# Side-chain replacements in a minibinder for a histidine phosphatase family protein

The target is a histidine phosphatase family protein from Pontibacterium.

Target sequence: MRTLTLDLLRHGETKAQGIYQGVTDVPLSVTGQKQMERAVSRSIGWQKVLYSPLQRCAQSAIKVAAQYGLSCAEVAWLQEYDFGDWDGRTLSEVYSEQPERVDAFWRDPAHNTPPGGESIKALQQRVLSGRDGLLNDSDDHLLLVTHGGVIRTLIADCLKIDPARWSHIRLDHAHFTRLRFYCDQTQIWPELVTCNVAQLPSQAL

Starting binder sequence: SSEEELAKELRKKGFSEKETKLIVSFQKNYKAIMKYSFEELADIVKEYIPDEEQARKIVLVIILGALEKNVEEFS

Predicted complex (target, then binder):
Amino acid sequence: MRTLTLDLLRHGETKAQGIYQGVTDVPLSVTGQKQMERAVSRSIGWQKVLYSPLQRCAQSAIKVAAQYGLSCAEVAWLQEYDFGDWDGRTLSEVYSEQPERVDAFWRDPAHNTPPGGESIKALQQRVLSGRDGLLNDSDDHLLLVTHGGVIRTLIADCLKIDPARWSHIRLDHAHFTRLRFYCDQTQIWPELVTCNVAQLPSQAL
Amino acid sequence: SSEEELAKELRKKGFSEKETKLIVSFQKNYKAIMKYSFEELADIVKEYIPDEEQARKIVLVIILGALEKNVEEFS
């Protein structure tokens, strides 16, 4: 029996507003950098830091790893949802051009994909496959610096939440969600330990 | 931002007190807004703001505000 604890840290506020920020590589704002510094102001016993390749995650992850002497690795499956042709464009511009597609995506994301974008099923497949790969490693407590879409994918798998209800999960900038996985060779038992907290307690909850 | 901050921004853009209160009221339910089409929201808003052009302007503000929050929270 192995227990894996994942501390999922959503990146801080970014410099861009009112655009689709999937794979568009927007940096953290000054406020976002300070949010991340406060969130990781003390070590929680992490053994390694994994992070999205996008700079809004990578910037802070590399600093945290250096601050606490941890190994770190850039991990592709932690990258945000790819909004395809919408990525990097303003919300008003896309809505003006494709109002029915925008409405359909947000109403039923499981069956509607932005043009040229990633399906929700594809997001689920890469995130869950990557998480399952961590269960084969020897580390028991990891910090993952990532995005709202990835964190929602992981929570939703634990609780069997339909994609249309993922927006019902509030995840603030630079907040933590802790998931725990109890596993043997054949089964995984997930636990949502805490969700959307500004700071993790020094003791496990 | 807070409801008060949004109200200030809307008044700076020239929306009336009544129009501002309506927009803020819809923004409290931004997660649900995305299940409505533009025309469905316009029909609802016209019950409060009879001028067609102004009602449609208000609907656009409501939808874009809801999109911004949902996209920010999603990503």
């Amino acid at each position: 029996m192995r227990t894996l604890t994942l501390d999922l840290l959503r990146h801080g506020e970014t410099k861009a507003q009112g655009i689709y920020q999937g794979v568009t590589d927007v940096p953290l704002s000054v406020t976002g950098q300070k949010q991340m510094e406060r969130a990781v102001s003390r070590s929680i016993g992490w053994q390694k830091v994994l992070y999205s390749p996008l700079q809004r995650c990578a910037q802070s992850a590399i600093k945290v790893a250096a601050q606490y002497g941890l190994s770190c690795a850039e991990v592709a499956w932690l990258q945000e949802y790819d909004f395809g042709d919408w990525d990097g464009r303003t919300l008003s511009e896309v809505y003006s051009e494709q109002p029915e597609r925008v409405d359909a995506f947000w109403r039923d994301p499981a069956h509607n994909t932005p043009p040229g974008g990633e399906s929700i099923k594809a997001l689920q497949q890469r995130v869950l496959s990557g998480r399952d790969g961590l269960l084969n490693d020897s580390d028991d407590h990891l910090l993952l610096v990532t995005h709202g879409g990835v964190i929602r994918t992981l929570i939703a798998d634990c609780l069997k939440i339909d994609p249309a209800r993922w927006s019902h999960i509030r995840l603030d900038h630079a907040h933590f969600t802790r998931l725990r996985f109890y596993c043997d060779q054949t089964q995984i038992w997930p636990e949502l330990v805490t969700c959307n907290v500004a700071q993790l307690p020094s003791q496990a909850l | 931002s807070s409801e008060e901050e949004l109200a200030k921004e809307l008044r700076k853009k020239g929306f009336s007190e009544k129009e501002t209160k309506l927009i803020v009221s819809f923004q409290k339910n931004y997660k649900a807004i995305m299940k409505y089409s533009f025309e469905e929201l316009a029909d609802i808003v016209k019950e409060y703001i009879p001028d067609e052009e102004q009602a449609r302007k208000i609907v656009l503000v409501i939808i874009l505000g809801a999109l911004e929050k949902n996209v920010e929270e999603f990503s």

Every structure and every effect on binding described here is computed, and none has been measured.

1. The first candidate takes the starting binder as its template and changes S to V at position 37, L to D at 60 and E to N at 72. The set is predicted to be harmful. No reliable bound arrangement emerges, so only the old contacts offer clues. Binder L60 rests against target Y95, a poor neighbor for a charged aspartate, and binder E72 touches target H173 while its backbone hydrogen-bonds to target R10.

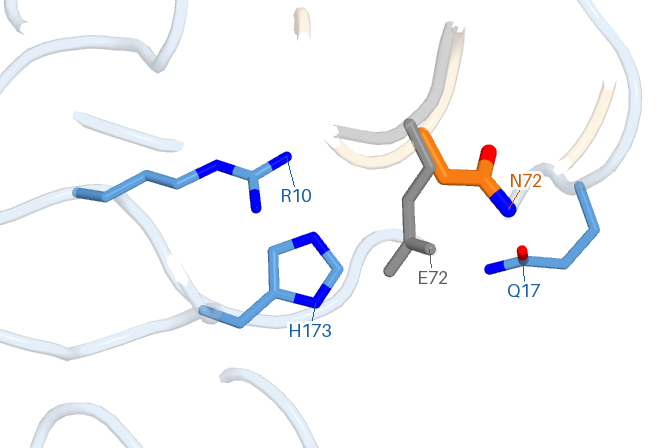
E to N at binder position 72 near target R10, Q17 and H173, with the old side chain gray, the new one orange and target residues blue. These views use one predicted model apiece and draw its polar contacts as dashes; the discussion ignores those that don't recur across predictions.

2. Changing Y to F at position 36, I to A at 63 and N to S at 70 is expected to reduce affinity sharply, and the binder's placement becomes uncertain. In the template's last helix, I63 meets target Y95 and N70 meets target W106. Shortening both may leave these aromatic rings poorly covered.

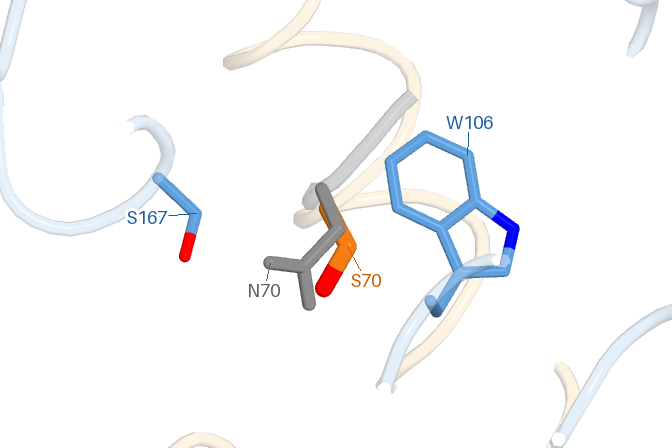
N to S at binder position 70, with target W106 and S167.

3. This candidate combines N to Y at position 70 with F to Q at 74. The pair is predicted to be very harmful, with no dependable model of the complex. The template's F74 sits among target Y81, F83 and W106, an aromatic pocket that a polar amide would probably fill badly. The bulkier binder Y70 may contribute too.

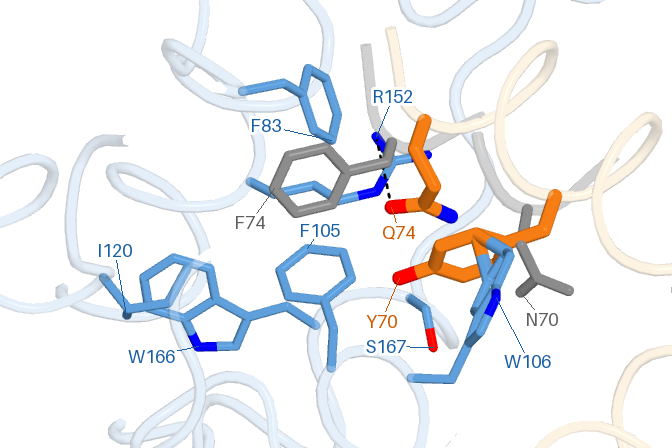
F to Q at binder position 74 and N to Y at 70, with target residues including F83, F105, W106 and R152.

4. Replacing F with Y at position 38 and N with H at 70 is predicted to be harmless, though without benefit. Binder H70 lies against target W106 as the asparagine did, and binder residue 38 only grazes target Y95 in either form. Binder E68 gains a contact with target G18. The template is kept.

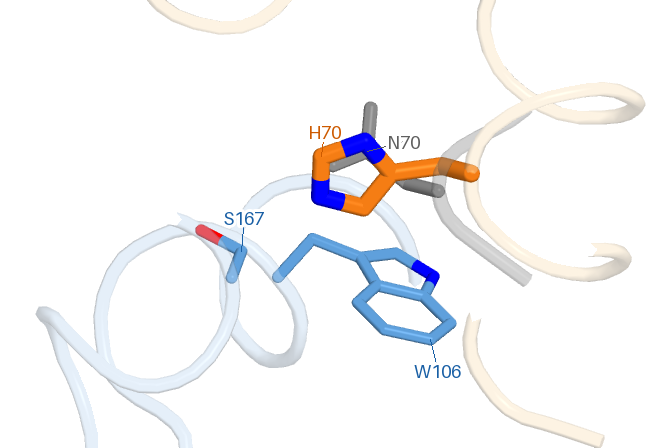
N to H at binder position 70, with target W106 and S167.

5. The replacements are L to Q at position 64, L to G at 67 and F to H at 74. A large drop in affinity is expected, and the complex cannot be modelled with confidence. The template's leucines together cover target L91, S92, Y95, V102 and W106. Glycine removes a side chain and tends to destabilize helices, while glutamine and histidine bring polarity to largely hydrophobic sites, so each is suspect.

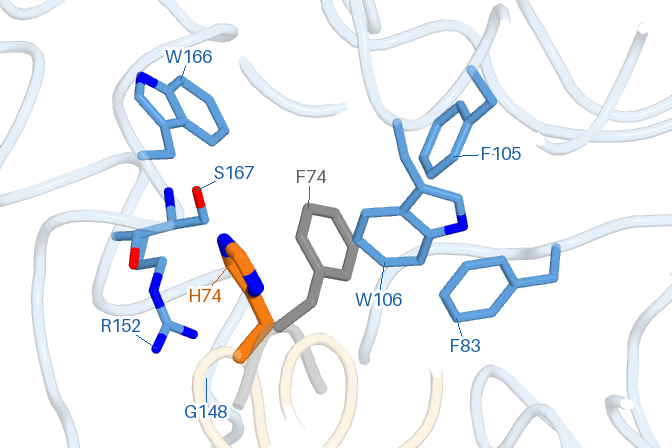
F to H at binder position 74, superimposed on the template's pose, with target residues including F83, F105 and W106.

6. With I to R at position 63 and V to F at 71, affinity is expected to fall. The binding geometry is left unresolved. Arginine puts a charge where binder I63 meets target Y95, and phenylalanine may be too bulky and rigid for the space that binder V71 occupies between target Y20, L91 and W106.

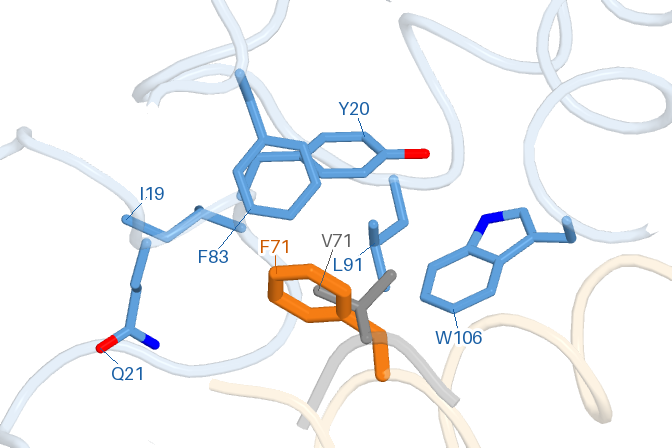
V to F at binder position 71, with target residues including Y20, L91 and W106.

7. Changing T to V at position 20, E to D at 73 and S to T at 75 is predicted to be very helpful. Binder T75 keeps serine's contact with target E80 and its backbone hydrogen bond to target G148, and also reaches target F83, plausibly through the added methyl group. Binder D73 retains a backbone hydrogen bond to target R152, binder E68 picks up target G18, and binder residue 20 has no lasting target contact. The credit cannot be divided, and all three replacements enter the new template.

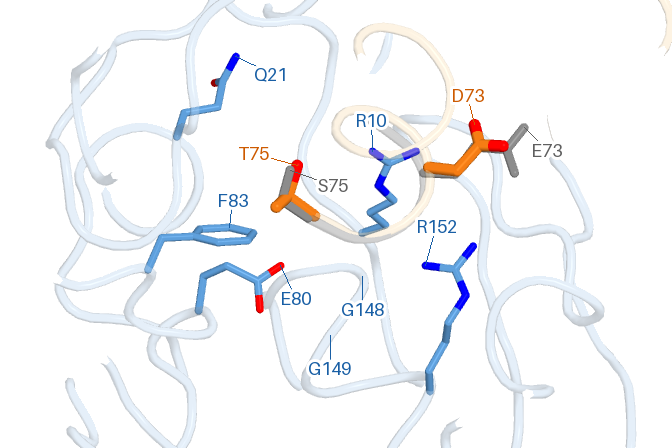
S to T at binder position 75 and E to D at 73, with target residues including E80, F83, G148 and R152.

8. Next come K to R at position 35 and I to L at 63, which together are expected to reduce affinity. Binder R35 preserves the backbone hydrogen bond to target R107, but binder L63 only brushes target Y95, where isoleucine sat firmly. Although binder L67 gains target L91, the result suggests that shape matters at 63 as well as hydrophobicity.

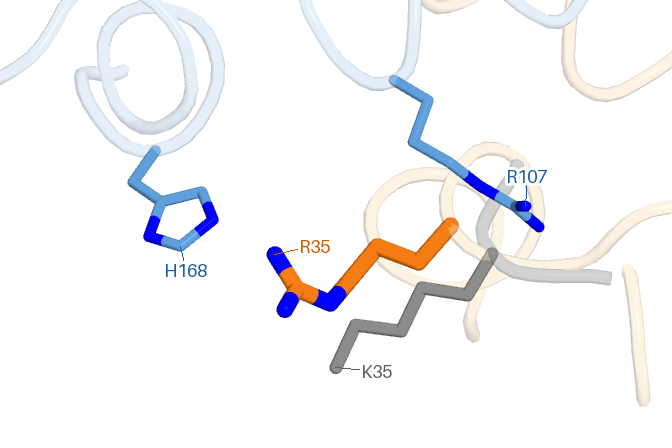
K to R at binder position 35, with target R107 and H168.

9. This candidate carries K to Y at position 31, L to I at 67 and V to M at 71. It is predicted to be harmless but no improvement, and is not adopted. Binder Y31 still hydrogen-bonds to the backbone of target S167, binder I67 adds target L91 to leucine's contacts, and binder M71 trades L91 for target Q21. Binder F74 gains target F105 and I120, while backbone hydrogen bonds to target R107 and R152 are lost from binder K35 and F74. Gains and losses may cancel.

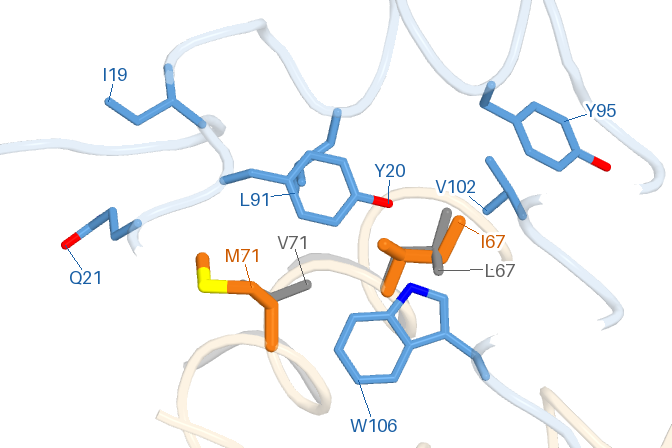
L to I at binder position 67 and V to M at 71, with target residues including Y20, Q21, L91, Y95 and W106.

10. Y to H at position 36, together with V to A at 71, is expected to leave affinity about the same. Binder A71 gives up target Y20 but still meets target L91 and W106, so a small side chain seems sufficient here. Binder residue 36 loses its faint contact with target R107, and binder K35 its hydrogen bond to that residue. The template stands.

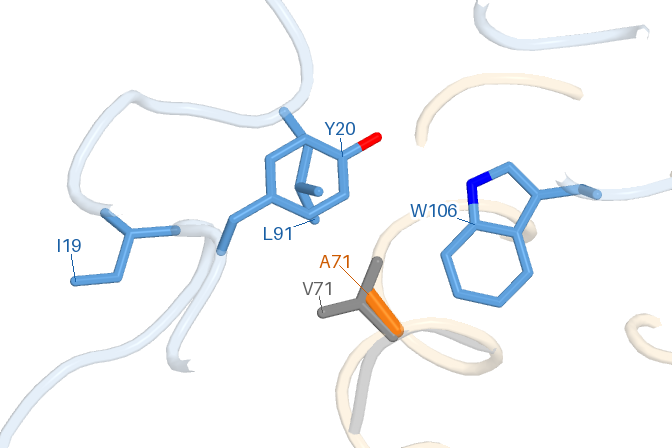
V to A at binder position 71, with target I19, Y20, L91 and W106.

11. Replacing Q with L at position 27 and E with Q at 72 is expected to enhance affinity. Binder Q72 keeps the backbone hydrogen bond to target R10 but leaves target H173, and binder residue 27 makes no persistent target contact. Binder V71 also loses target L91, and binder F74 its hydrogen bond to target R152, so the contacts do not explain the gain. This candidate becomes the template.

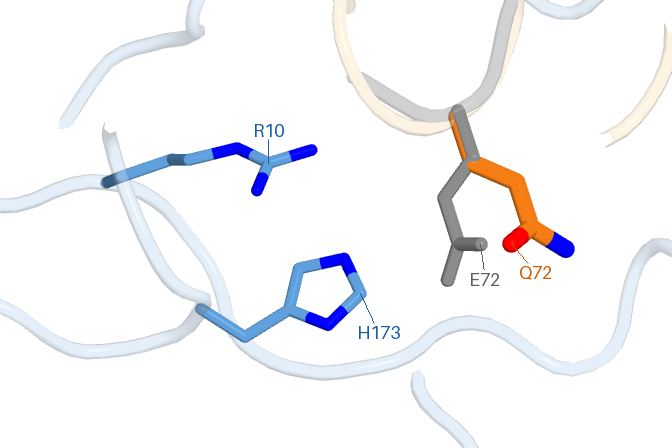
E to Q at binder position 72, with target R10 and H173.

12. The combination of K to E at position 35 and F to V at 74 is predicted to be very harmful. Binder V74 has backbone hydrogen bonds to target G149 and R152 and touches target W106 and S167, but no longer reaches target Y81, F83 or F105. Binder T75 loses target E80. Vacating the aromatic pocket probably outweighs the backbone hydrogen bond that binder E35 makes to target R107.

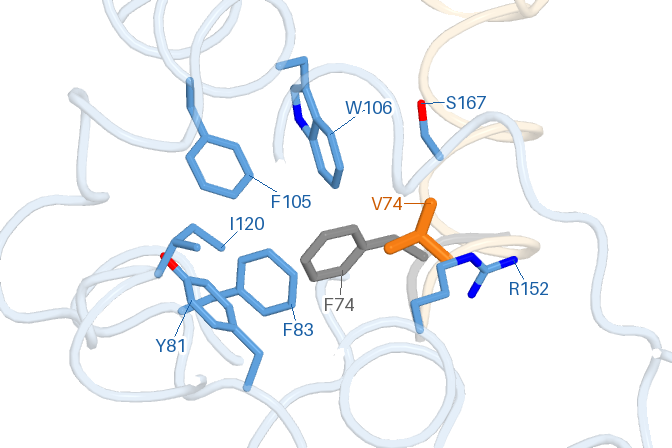
F to V at binder position 74, with target residues including Y81, F83, F105 and W106.

13. When L to Y at position 60 accompanies L to F at 67, affinity is expected to drop steeply. No trustworthy complex is obtained. The template's L60 leans on target Y95, and its L67 fits between target Y95, V102 and W106. Both sites remain hydrophobic, so the larger rings may be crowding the helix away from the target.

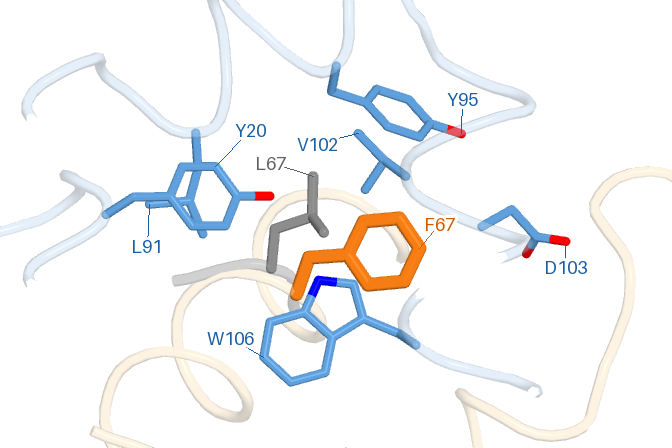
L to F at binder position 67, with target residues including L91, Y95, V102 and W106.

14. This candidate changes L to K at position 64 and N to L at 70. The predicted effect is strongly harmful. Binder L70 maintains the contact with target W106, whereas binder K64 loses target Y95 and scarcely reaches target S92. The lost cover on Y95 is the likelier cause, and restored contacts from binder V71 and F74 do not compensate.

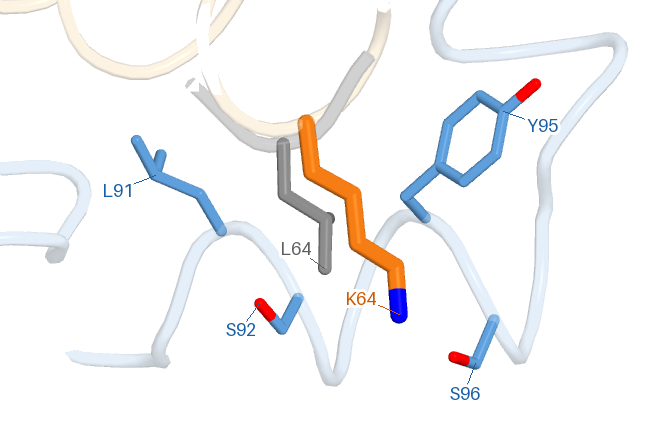
L to K at binder position 64, with target L91, S92, Y95 and S96.

15. F to Y at position 38, paired with L to E at 64, is expected to reduce affinity. Binder E64 holds on to target S92 but not target Y95, and binder L60 slips off Y95 as well. Because binder Y38 stays peripheral and was tolerated in candidate 4, the glutamate is the probable cause. Neither charge at 64 reproduces leucine's contact with the ring.

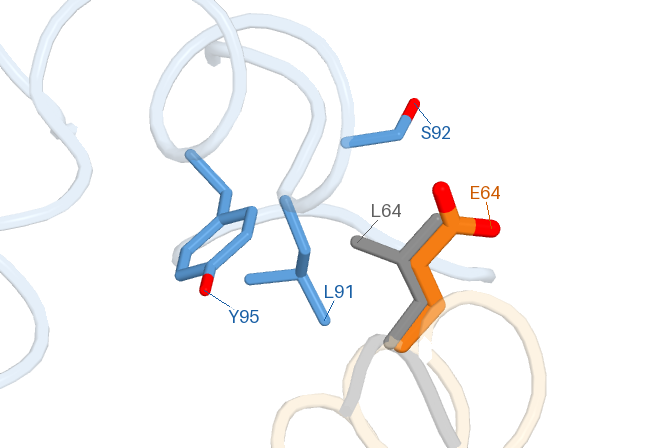
L to E at binder position 64, with target L91, S92 and Y95.

16. Changing S to E at position 25 and N to D at 29 is predicted to be helpful. Neither binder position, one in the second helix and one in the following loop, has a consistent target contact before or after. Binder F74 gains target I120, but so it did in candidate 9 without net benefit, and the improvement has no clear structural explanation. Both replacements pass into the template.

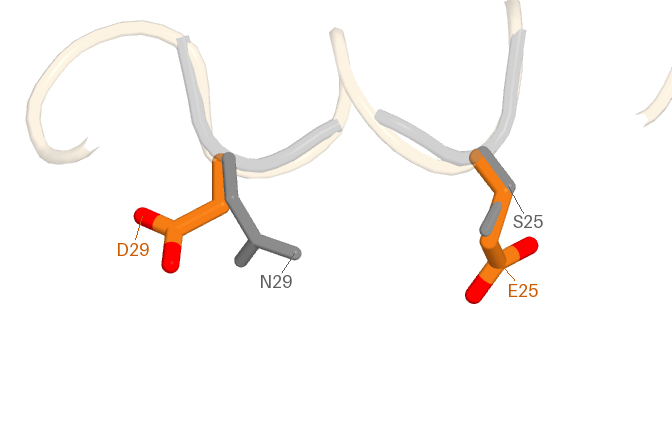
S to E at binder position 25 and N to D at 29, with no target residue near enough to be drawn.

17. The replacements are M to L at position 34, K to E at 35 and F to Y at 74. Affinity is expected to decline greatly. Binder Y74 loses target Y81, F83, F105 and I120, lying instead against target W106 and R152, which suggests that the pocket does not accommodate the added hydroxyl. Binder L34 also abandons methionine's contact with target W106, and binder E35 only skims the target, so the blame may be shared.

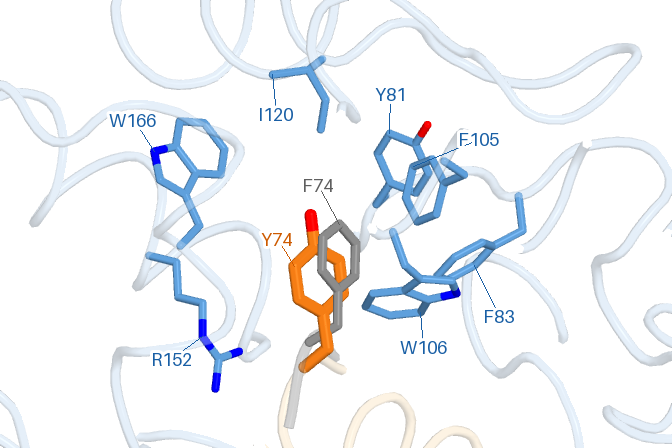
F to Y at binder position 74, with target residues including Y81, F83, F105, I120 and R152.

18. Combining K to L at position 31, L to Y at 60 and D to E at 73 is predicted to be very harmful. Binder E73 forms a salt bridge with target R152 but also approaches the like-charged target D172. Binder L31 stays against target S167 without lysine's hydrogen bond, and binder F74 loses target F105. Binder Y60 keeps target Y95 and adds a hydrogen bond to target S96. The new polar contacts apparently fail to offset the losses and possible repulsion.

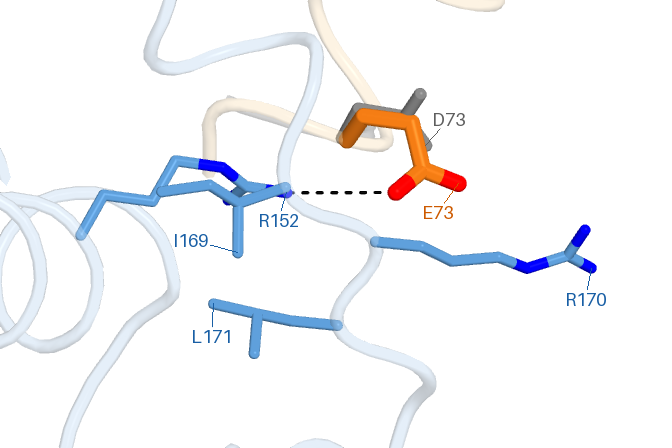
D to E at binder position 73, with target R152, I169, R170 and L171.

The best design is candidate 16, which accumulates the replacements of candidates 7, 11 and 16. It has a confidently modelled interface and is predicted to bind much better than the starting binder.

Final binder sequence: SSEEELAKELRKKGFSEKEVKLIVEFLKDYKAIMKYSFEELADIVKEYIPDEEQARKIVLVIILGALEKNVQDFT

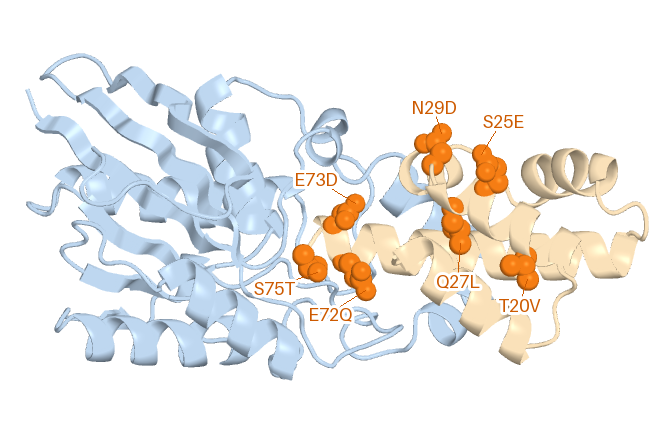
The final complex, with the target pale blue, the binder pale orange and side chains that differ from the start as orange spheres.

The predictions favor a binder whose last helix lays aliphatic side chains along target Y95 and W106. That means leucine at binder position 60, isoleucine at 63, leucine at 64 and leucine or isoleucine at 67. Candidates with charges at 60, 63 or 64, or aromatic rings at 60 or 67, all fare worse. Position 71 accepts alanine, valine or methionine, though probably not phenylalanine, and position 70 accepts asparagine or histidine. Methionine at binder position 34 adds cover on target W106, and a hydrogen-bonding side chain at 31, lysine or tyrosine, suits the backbone of target S167.

At the end of the helix, the predictions favor phenylalanine at binder position 74, enclosed by target Y81, F83, F105, W106 and I120. Smaller or more polar residues there, even tyrosine, are best avoided. Around it, the backbone of binder residues 72 to 75 hydrogen-bonds to target R10, H11, G148, G149 and R152, with glutamine preferred at 72, aspartate at 73 and threonine at 75. Since every replacement was tested alongside others, these preferences remain inferences, and the part played by binder positions 20, 25, 27 and 29, away from the interface, is unexplained.